# Minibinder mutations against an Actinomadura helix-turn-helix protein

Target, a helix-turn-helix protein from Actinomadura (possibly one domain of it): MSVRESIDPASSLWAWLAFDLWFYRTQRGLSLAQTALIVHVTRATVSNWEAGRLRPRDVYMKRLDEAWNTGGHFERLYMFACSGHDPDW

Starting design, a minibinder of 66 residues: SLEEQIEKFLRVVERAERSPALRREFAPSFEHDLDEYIEEAESTGASSESEEILKQINELLERIRQ

Modelled complex:
Amino acid sequence: MSVRESIDPASSLWAWLAFDLWFYRTQRGLSLAQTALIVHVTRATVSNWEAGRLRPRDVYMKRLDEAWNTGGHFERLYMFACSGHDPDW
Amino acid sequence: SLEEQIEKFLRVVERAERSPALRREFAPSFEHDLDEYIEEAESTGASSESEEILKQINELLERIRQ
């Protein structure tokens, strides 16, 4: 069981974002390194995003949405997390 | 484990269902994720506990659709 699977996505919107980065990546059978190439960051950066140690920036969320054809899922989640639109989350 | 992931997904949907903005904006994402979990559960022979949780998630999504 990976460290990423230990995140509780219900604990905050940022935790939900981190969890979904892991979930969507693994659904597609992609490694951390392959994902890093898609968004032009390092493998370590993606690892830190998925662990909740580093908050991704909007430009990278938009690139993932485009690459993974998510209908804007990551950018939308990022915007809610940033806005503090987290009523009792 | 798959069961733990499904439990976490249920908690996310429960939290989002309480927020009109979140449930409206993320309903398509939740539908997609539920379909993925159902497919994975069927392919791996998931436990009766996992199937029950998936039914709960579907019931919540039915409320969001309305």
């Amino acid at each position: 069981m990976s460290v990423r699977e230990s995140i509780d996505p219900a604990s905050s919107l940022w935790a939900w974002l981190a969890f979904d980065l892991w979930f969507y990546r693994t659904q597609r059978g992609l490694s951390l390194a392959q994902t890093a190439l898609i968004v032009h960051v390092t493998r370590a950066t993606v690892s830190n995003w998925e662990a909740g140690r580093l908050r991704p920036r909007d430009v990278y969320m938009k690139r993932l949405d485009e690459a993974w054809n998510t209908g804007g899922h990551f950018e939308r989640l990022y915007m809610f997390a940033c806005s503090g639109h987290d009523p009792d989350w | 484990s798959l069961e733990e992931q499904i439990e976490k997904f249920l908690r996310v949907v429960e939290r989002a269902e309480r927020s009109p903005a979140l449930r409206r904006e993320f309903a398509p994402s939740f539908e997609h994720d539920l379909d993925e979990y159902i497919e994975e559960a069927e392919s791996t022979g998931a436990s009766s506990e996992s199937e029950e949780i998936l039914k709960q998630i579907n019931e919540l999504l039915e409320r969001i659709r309305q």

The site was rich in aromatic side chains. Target helices supplied Trp16, Phe19, Trp22, Phe23, Tyr24, His73 and Phe80, with the acidic Asp20 among them, while target loops contributed Ile7 to Ala10, Asp86, Asp88 and Trp89. The binder met this surface with helices 1 and 2.

All structures and changes in binding described here were computed from modelled interfaces, not measured. Each mutant was made from the best design so far, initially the starting design, and compared with it.

## Helix 1 and the target loops

The first mutant combined Q5Y in helix 1 with F30M in helix 2. Binder Gln5 had rested against target Trp22, and binder Phe30 against target Trp16. Predicted affinity fell sharply. Met30 still reached target Trp16, but Tyr5 lay on target Phe19 and Phe23, and helix 2 lost contacts with target His73, Arg76 and Phe80 while gaining others. The binder may have shifted, and either mutation could have been responsible.

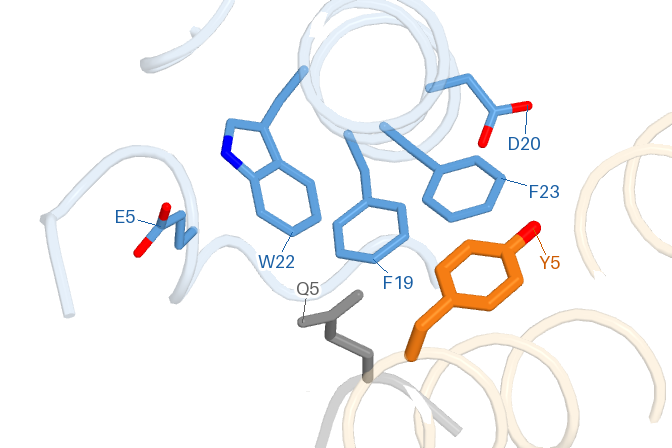
Q5Y near target Phe19, Trp22 and Phe23, with the old side chain gray, the new one orange and target residues blue. Throughout, dashed lines are the polar contacts of just the one model drawn; the description keeps to bonds found in a majority of the models.

V12M lengthened a helix 1 valine that sat among target Pro9, Trp16 and Trp89. The result was a large fall in predicted affinity. Met12 exchanged target Trp89 for Phe19, suggesting that a long side chain fitted this hydrophobic patch less well than a compact, branched one.

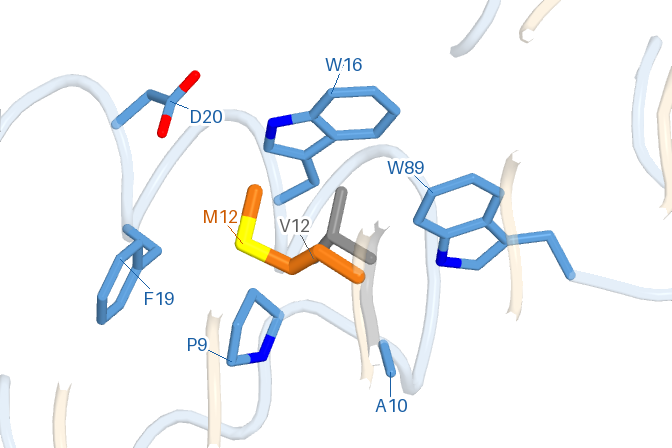
V12M with target Pro9, Trp16, Phe19 and Trp89.

A turn further along, A16M replaced an alanine that touched target Trp89. Predicted affinity fell steeply. The mutant could not be placed reliably, so a lack of room for methionine is only a guess.

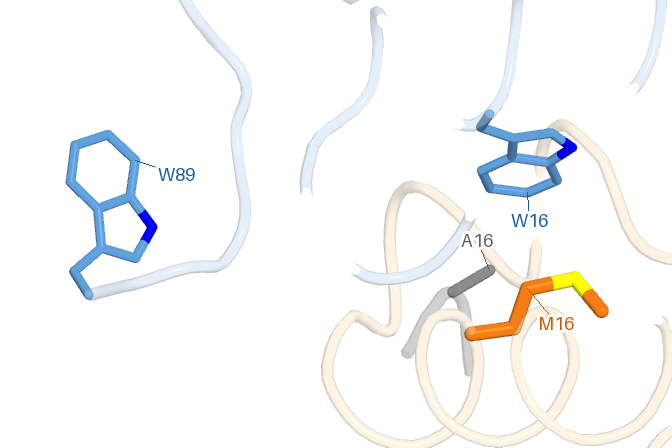
A16M beside target Trp16 and Trp89.

K8L changed a helix 1 lysine that hydrogen-bonded to the backbone of target Glu5 and Ile7 and lay across target Pro9 and Phe19. Predicted affinity fell a long way. Leucine kept the nonpolar contacts but could not make the hydrogen bonds, which points to the lysine's amino group as the missing piece.

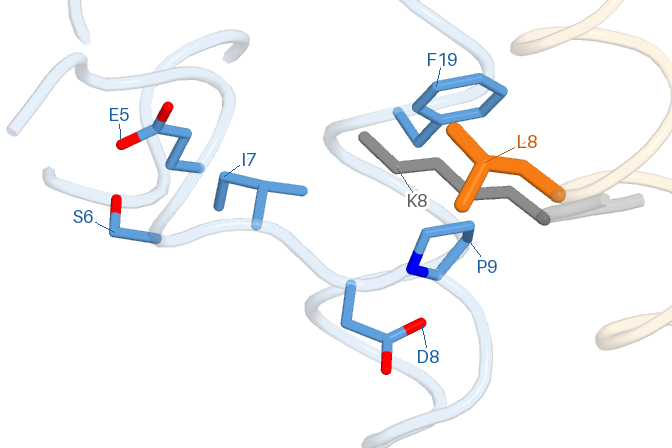
K8L with target Glu5, Ile7, Pro9 and Phe19.

Q5A trimmed the glutamine on target Trp22 to a methyl group. A large fall in predicted affinity followed. Ala5 touched target Phe19 instead, and helix 2 lost the same contacts as in the first mutant. Gln5 may therefore have helped to set the binder's overall position.

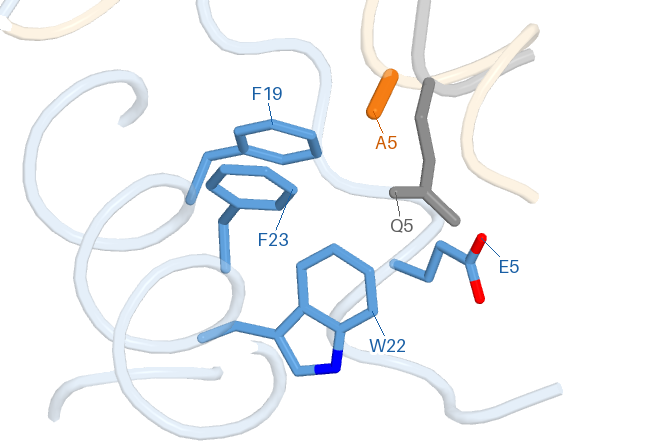
Q5A near target Phe19 and Trp22.

Q5H put a polar ring in place of that same glutamine beside target Trp22. Predicted affinity fell markedly. His5 retained target Trp22 and also touched target Glu5, so reaching the tryptophan was apparently not enough.

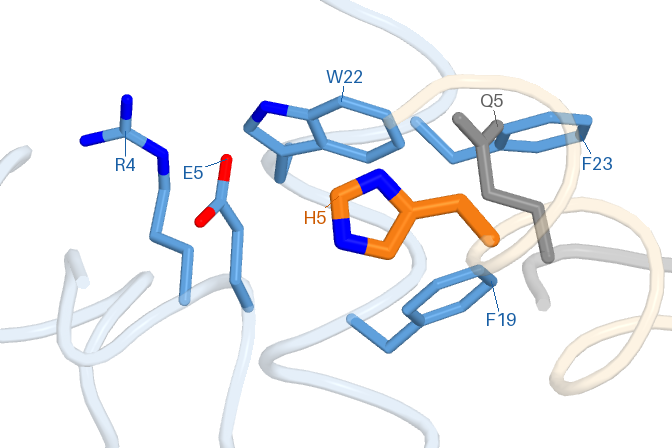
Q5H near target Glu5 and Trp22.

## Around target Trp22, Phe23 and Tyr24

In helix 2, S29Q extended a serine that touched and hydrogen-bonded to target His73. This mutant's predicted affinity fell sharply. Gln29 stayed against the histidine but bonded to target Tyr24 instead, and binder Val12 lost contact with target Trp89. Serine's short reach probably suited the histidine better.

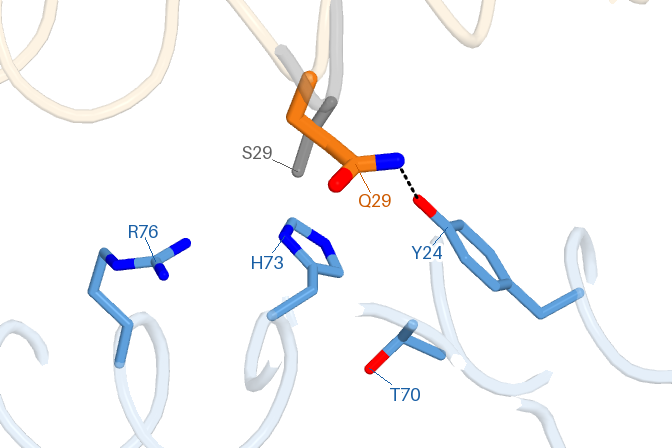
S29Q with target Tyr24 and His73.

D33Y replaced a helix 2 aspartate that touched target Phe23, hydrogen-bonded to target Tyr24 and sat near the like charge of target Asp20. Predicted affinity fell far below that of the starting design. Tyr33 contacted both rings and removed the repulsion, but the lost hydrogen bond or the added bulk seems to have outweighed this.

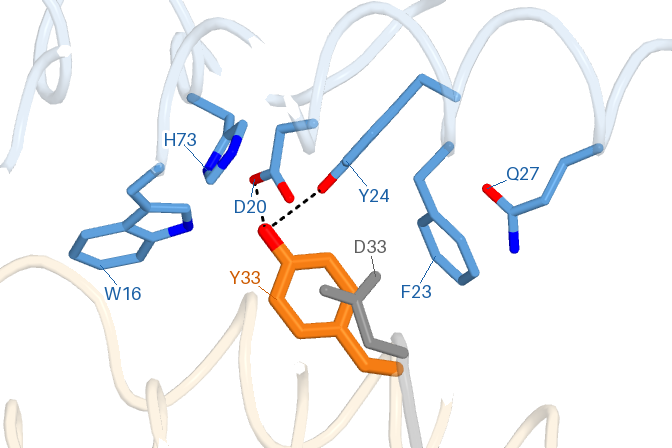
D33Y with target Asp20, Phe23 and Tyr24.

Back in helix 1, Q5W substituted tryptophan for the glutamine against target Trp22. Predicted affinity fell, though less than with the earlier changes here. Trp5 kept that contact, while binder Glu4 came near the similarly charged target Glu5. Glutamine's flexible amide may have fitted best, but the contacts do not fully explain the preference.

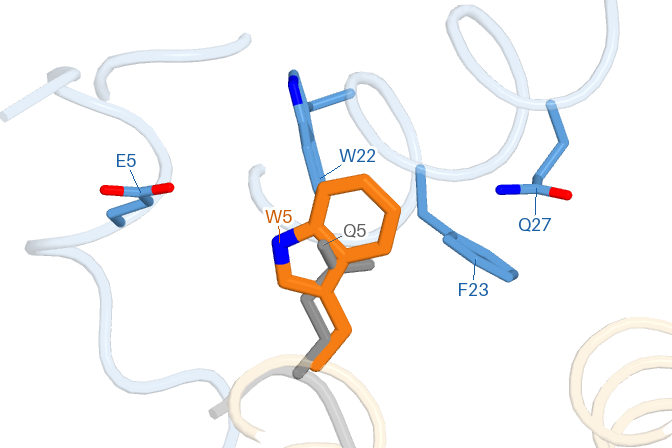
Q5W near target Glu5 and Trp22.

R15K was paired with D33Q. Binder Arg15, in helix 1, had leaned on target Trp89 and bonded to the backbone of target Ala10 and Asp88, while binder Asp33 had bonded to target Tyr24 close to target Asp20. Predicted affinity rose, and both mutations were carried forward in the best design so far. Lys15 kept target Ala10 and Trp89 but lost the Asp88 bond. Gln33 hydrogen-bonded to target Asp20 and Tyr24 and lay against target Phe23 and Tyr24. Turning a repulsion into a hydrogen bond was a plausible benefit, although this mutant could not separate the two mutations.

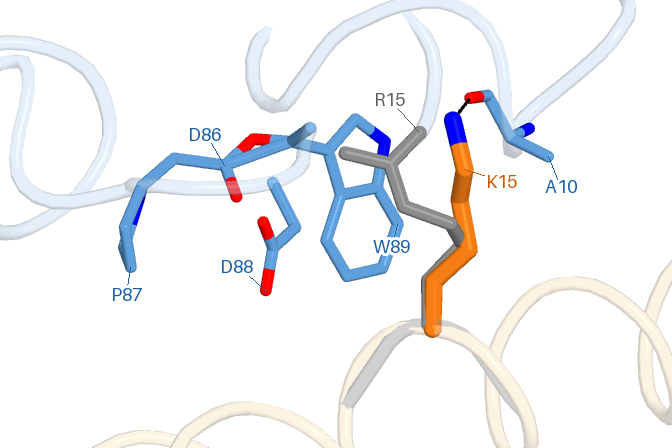
R15K with target Ala10, Asp88 and Trp89.

H32R altered a helix 2 histidine that rested on target Tyr24. It brought a fall in predicted affinity. Arg32 left the tyrosine and bonded to the backbone of target Thr70, probably a poor exchange for contact between rings.

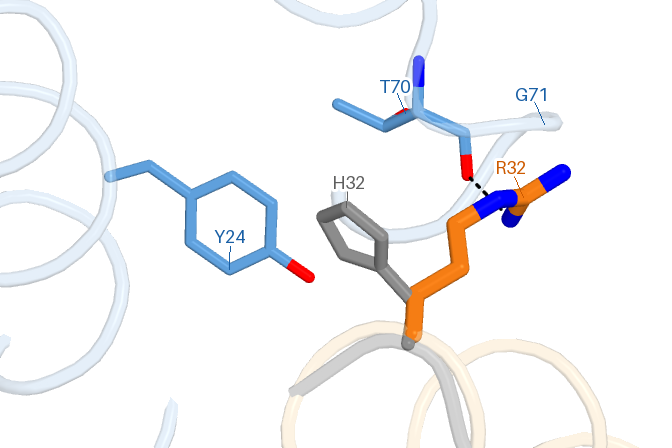
H32R near target Tyr24 and Thr70.

F9I changed a helix 1 phenylalanine that had no consistent contact with the target. Predicted affinity fell heavily, and no dependable bound arrangement emerged. The ring may have supported the binder's own structure, but the contacts offer no explanation.

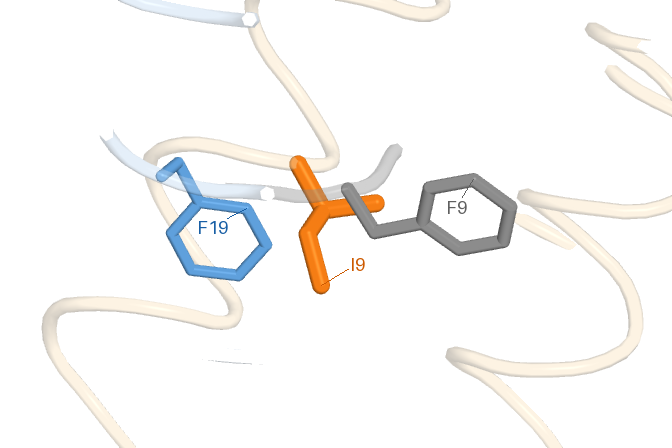
F9I beside target Phe19.

Y37L exchanged the helix 2 tyrosine on target Phe23 for a smaller, aliphatic residue. Predicted affinity rose, and Leu37 joined Lys15 and Gln33 in the best design so far. Leucine held on to target Phe23. Binder Gln5 now also touched that ring and bonded to target Thr26, and binder Glu4 reached target Trp22, although some contacts with target Arg76, Phe80 and Trp89 disappeared. The smaller side chain may have let helix 1 settle closer at this end of the site.

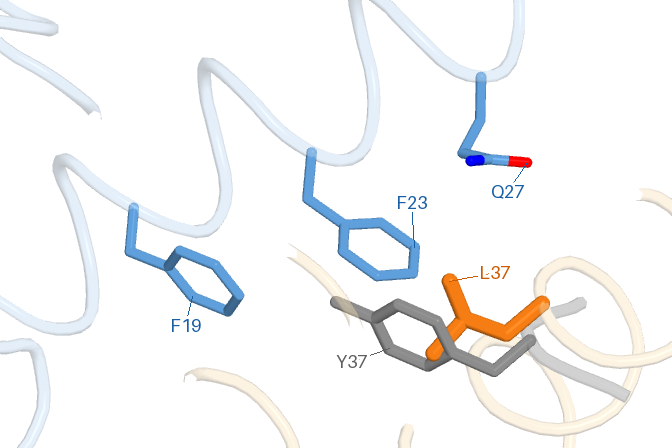
Y37L with target Phe19, Phe23 and Gln27.

Q33D restored aspartate where glutamine now bonded to target Asp20 and touched target Phe23 and Tyr24. Predicted affinity fell steeply. Asp33 hydrogen-bonded to target Trp16 and Tyr24 but again faced the charge of target Asp20, and binder Gln5 lost its bonds to target Thr26 and Gln27. This single reversal supported a benefit from Gln33 itself, probably because a neutral amide can donate a hydrogen bond to the carboxylate that aspartate repels.

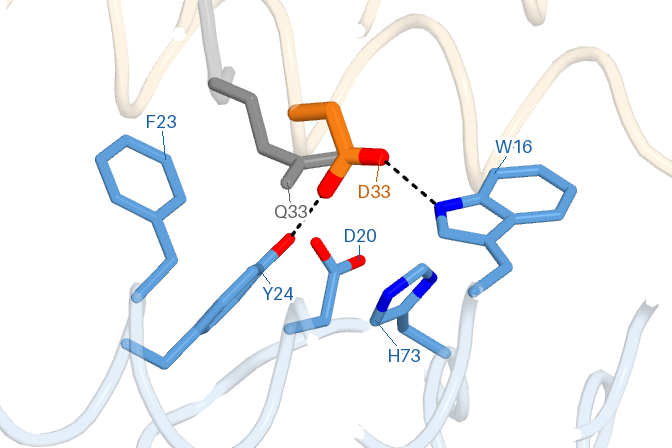
Q33D with target Trp16, Asp20 and Tyr24.

## Target Trp16 and the flanking loops

V12P placed proline in helix 1, where valine now contacted target Pro9, Trp16 and Phe19. The fall in predicted affinity was large. Pro12 touched target Pro9, Trp16 and Trp89, as valine had at the start. The cost may thus have lain in the backbone, since proline lacks the amide hydrogen that helps hold a helix together.

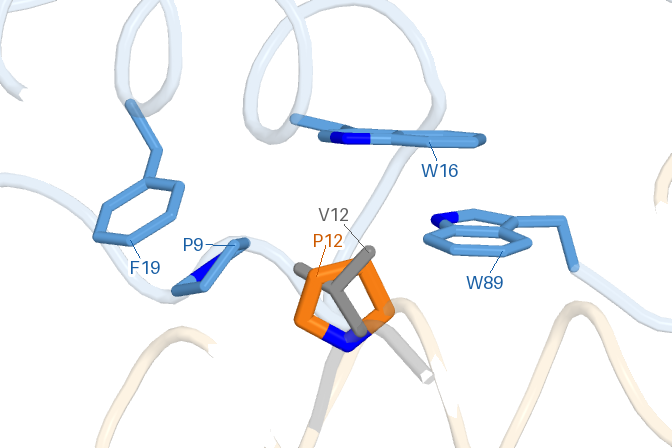
V12P among target Pro9, Trp16, Phe19 and Trp89.

L22F enlarged a helix 2 leucine lying against target Trp16, Phe80, Asp86 and Trp89. Predicted affinity was essentially unchanged, and leucine was retained. Phe22 kept the aromatic partners, lost target Asp86 and added target Leu13 and Asp88. The patch seemed to accept either hydrophobic side chain without rewarding extra size.

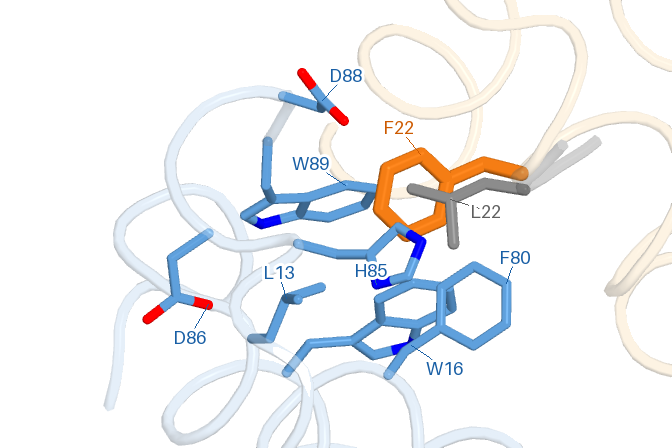
L22F with target Leu13, Trp16, Phe80 and Trp89.

K8R and Q33L were made together. Binder Lys8 had bonded to the backbone of target Glu5 and Ile7, and binder Gln33 to target Asp20. Predicted affinity fell sharply. Arg8 kept the backbone bonds and added one to target Arg4, while Leu33 stayed on target Phe23 and Tyr24 without bonding to Asp20. Losing that polar link is a plausible cause, but neither mutation was tested alone.

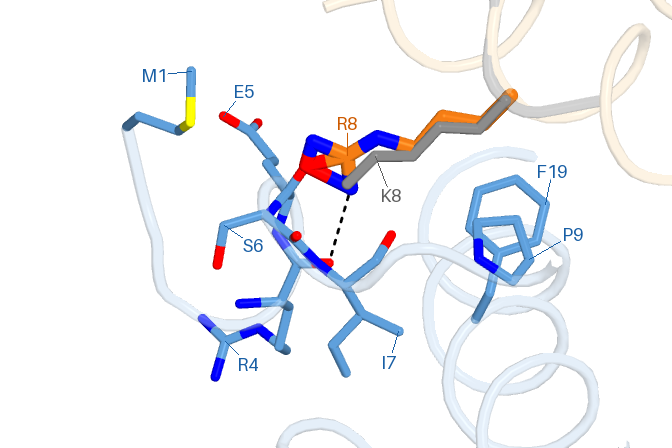
K8R near target Arg4, Glu5, Ile7 and Phe19.

## The whole interface

The best design overall carried R15K, D33Q and Y37L. Its interface was modelled with confidence, and its predicted affinity had risen far above that of the starting design.

Final sequence: SLEEQIEKFLRVVEKAERSPALRREFAPSFEHQLDELIEEAESTGASSESEEILKQINELLERIRQ

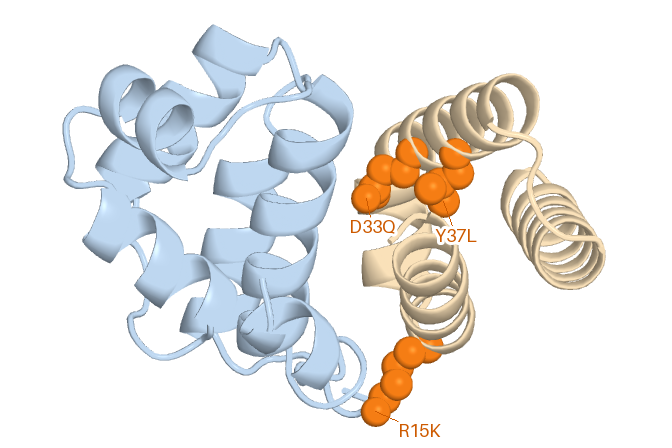
The final complex, with the target pale blue, the binder pale orange and the side chains changed by R15K, D33Q and Y37L as orange spheres.

On binder helix 1, the predictions favored glutamine at position 5, lying on target Trp22 and Phe23 and bonding to target Thr26 and Gln27, and lysine at 8, bonding to the target backbone. They preferred compact nonpolar residues at 12 and 16 and phenylalanine at 9. Lysine at 15 was compatible with target Ala10 and Trp89, though its own contribution was never isolated.

On helix 2, they favored leucine or phenylalanine at 22, serine at 29 for target His73, histidine at 32 for target Tyr24, a neutral amide at 33 for target Asp20, and leucine over tyrosine at 37 for target Phe23. Binder Phe26 made broad hydrophobic contact, and binder Arg11 and Glu25 formed salt bridges with target Asp8 and Arg76, but these positions were not varied.

The predictions argued against an acid beside target Asp20, methionine at binder position 12 or 16, and proline at 12. Although the site was rich in aromatic rings, they also disfavored trading the binder's hydrogen-bonding side chains at 8 and 33 for more hydrophobic ones.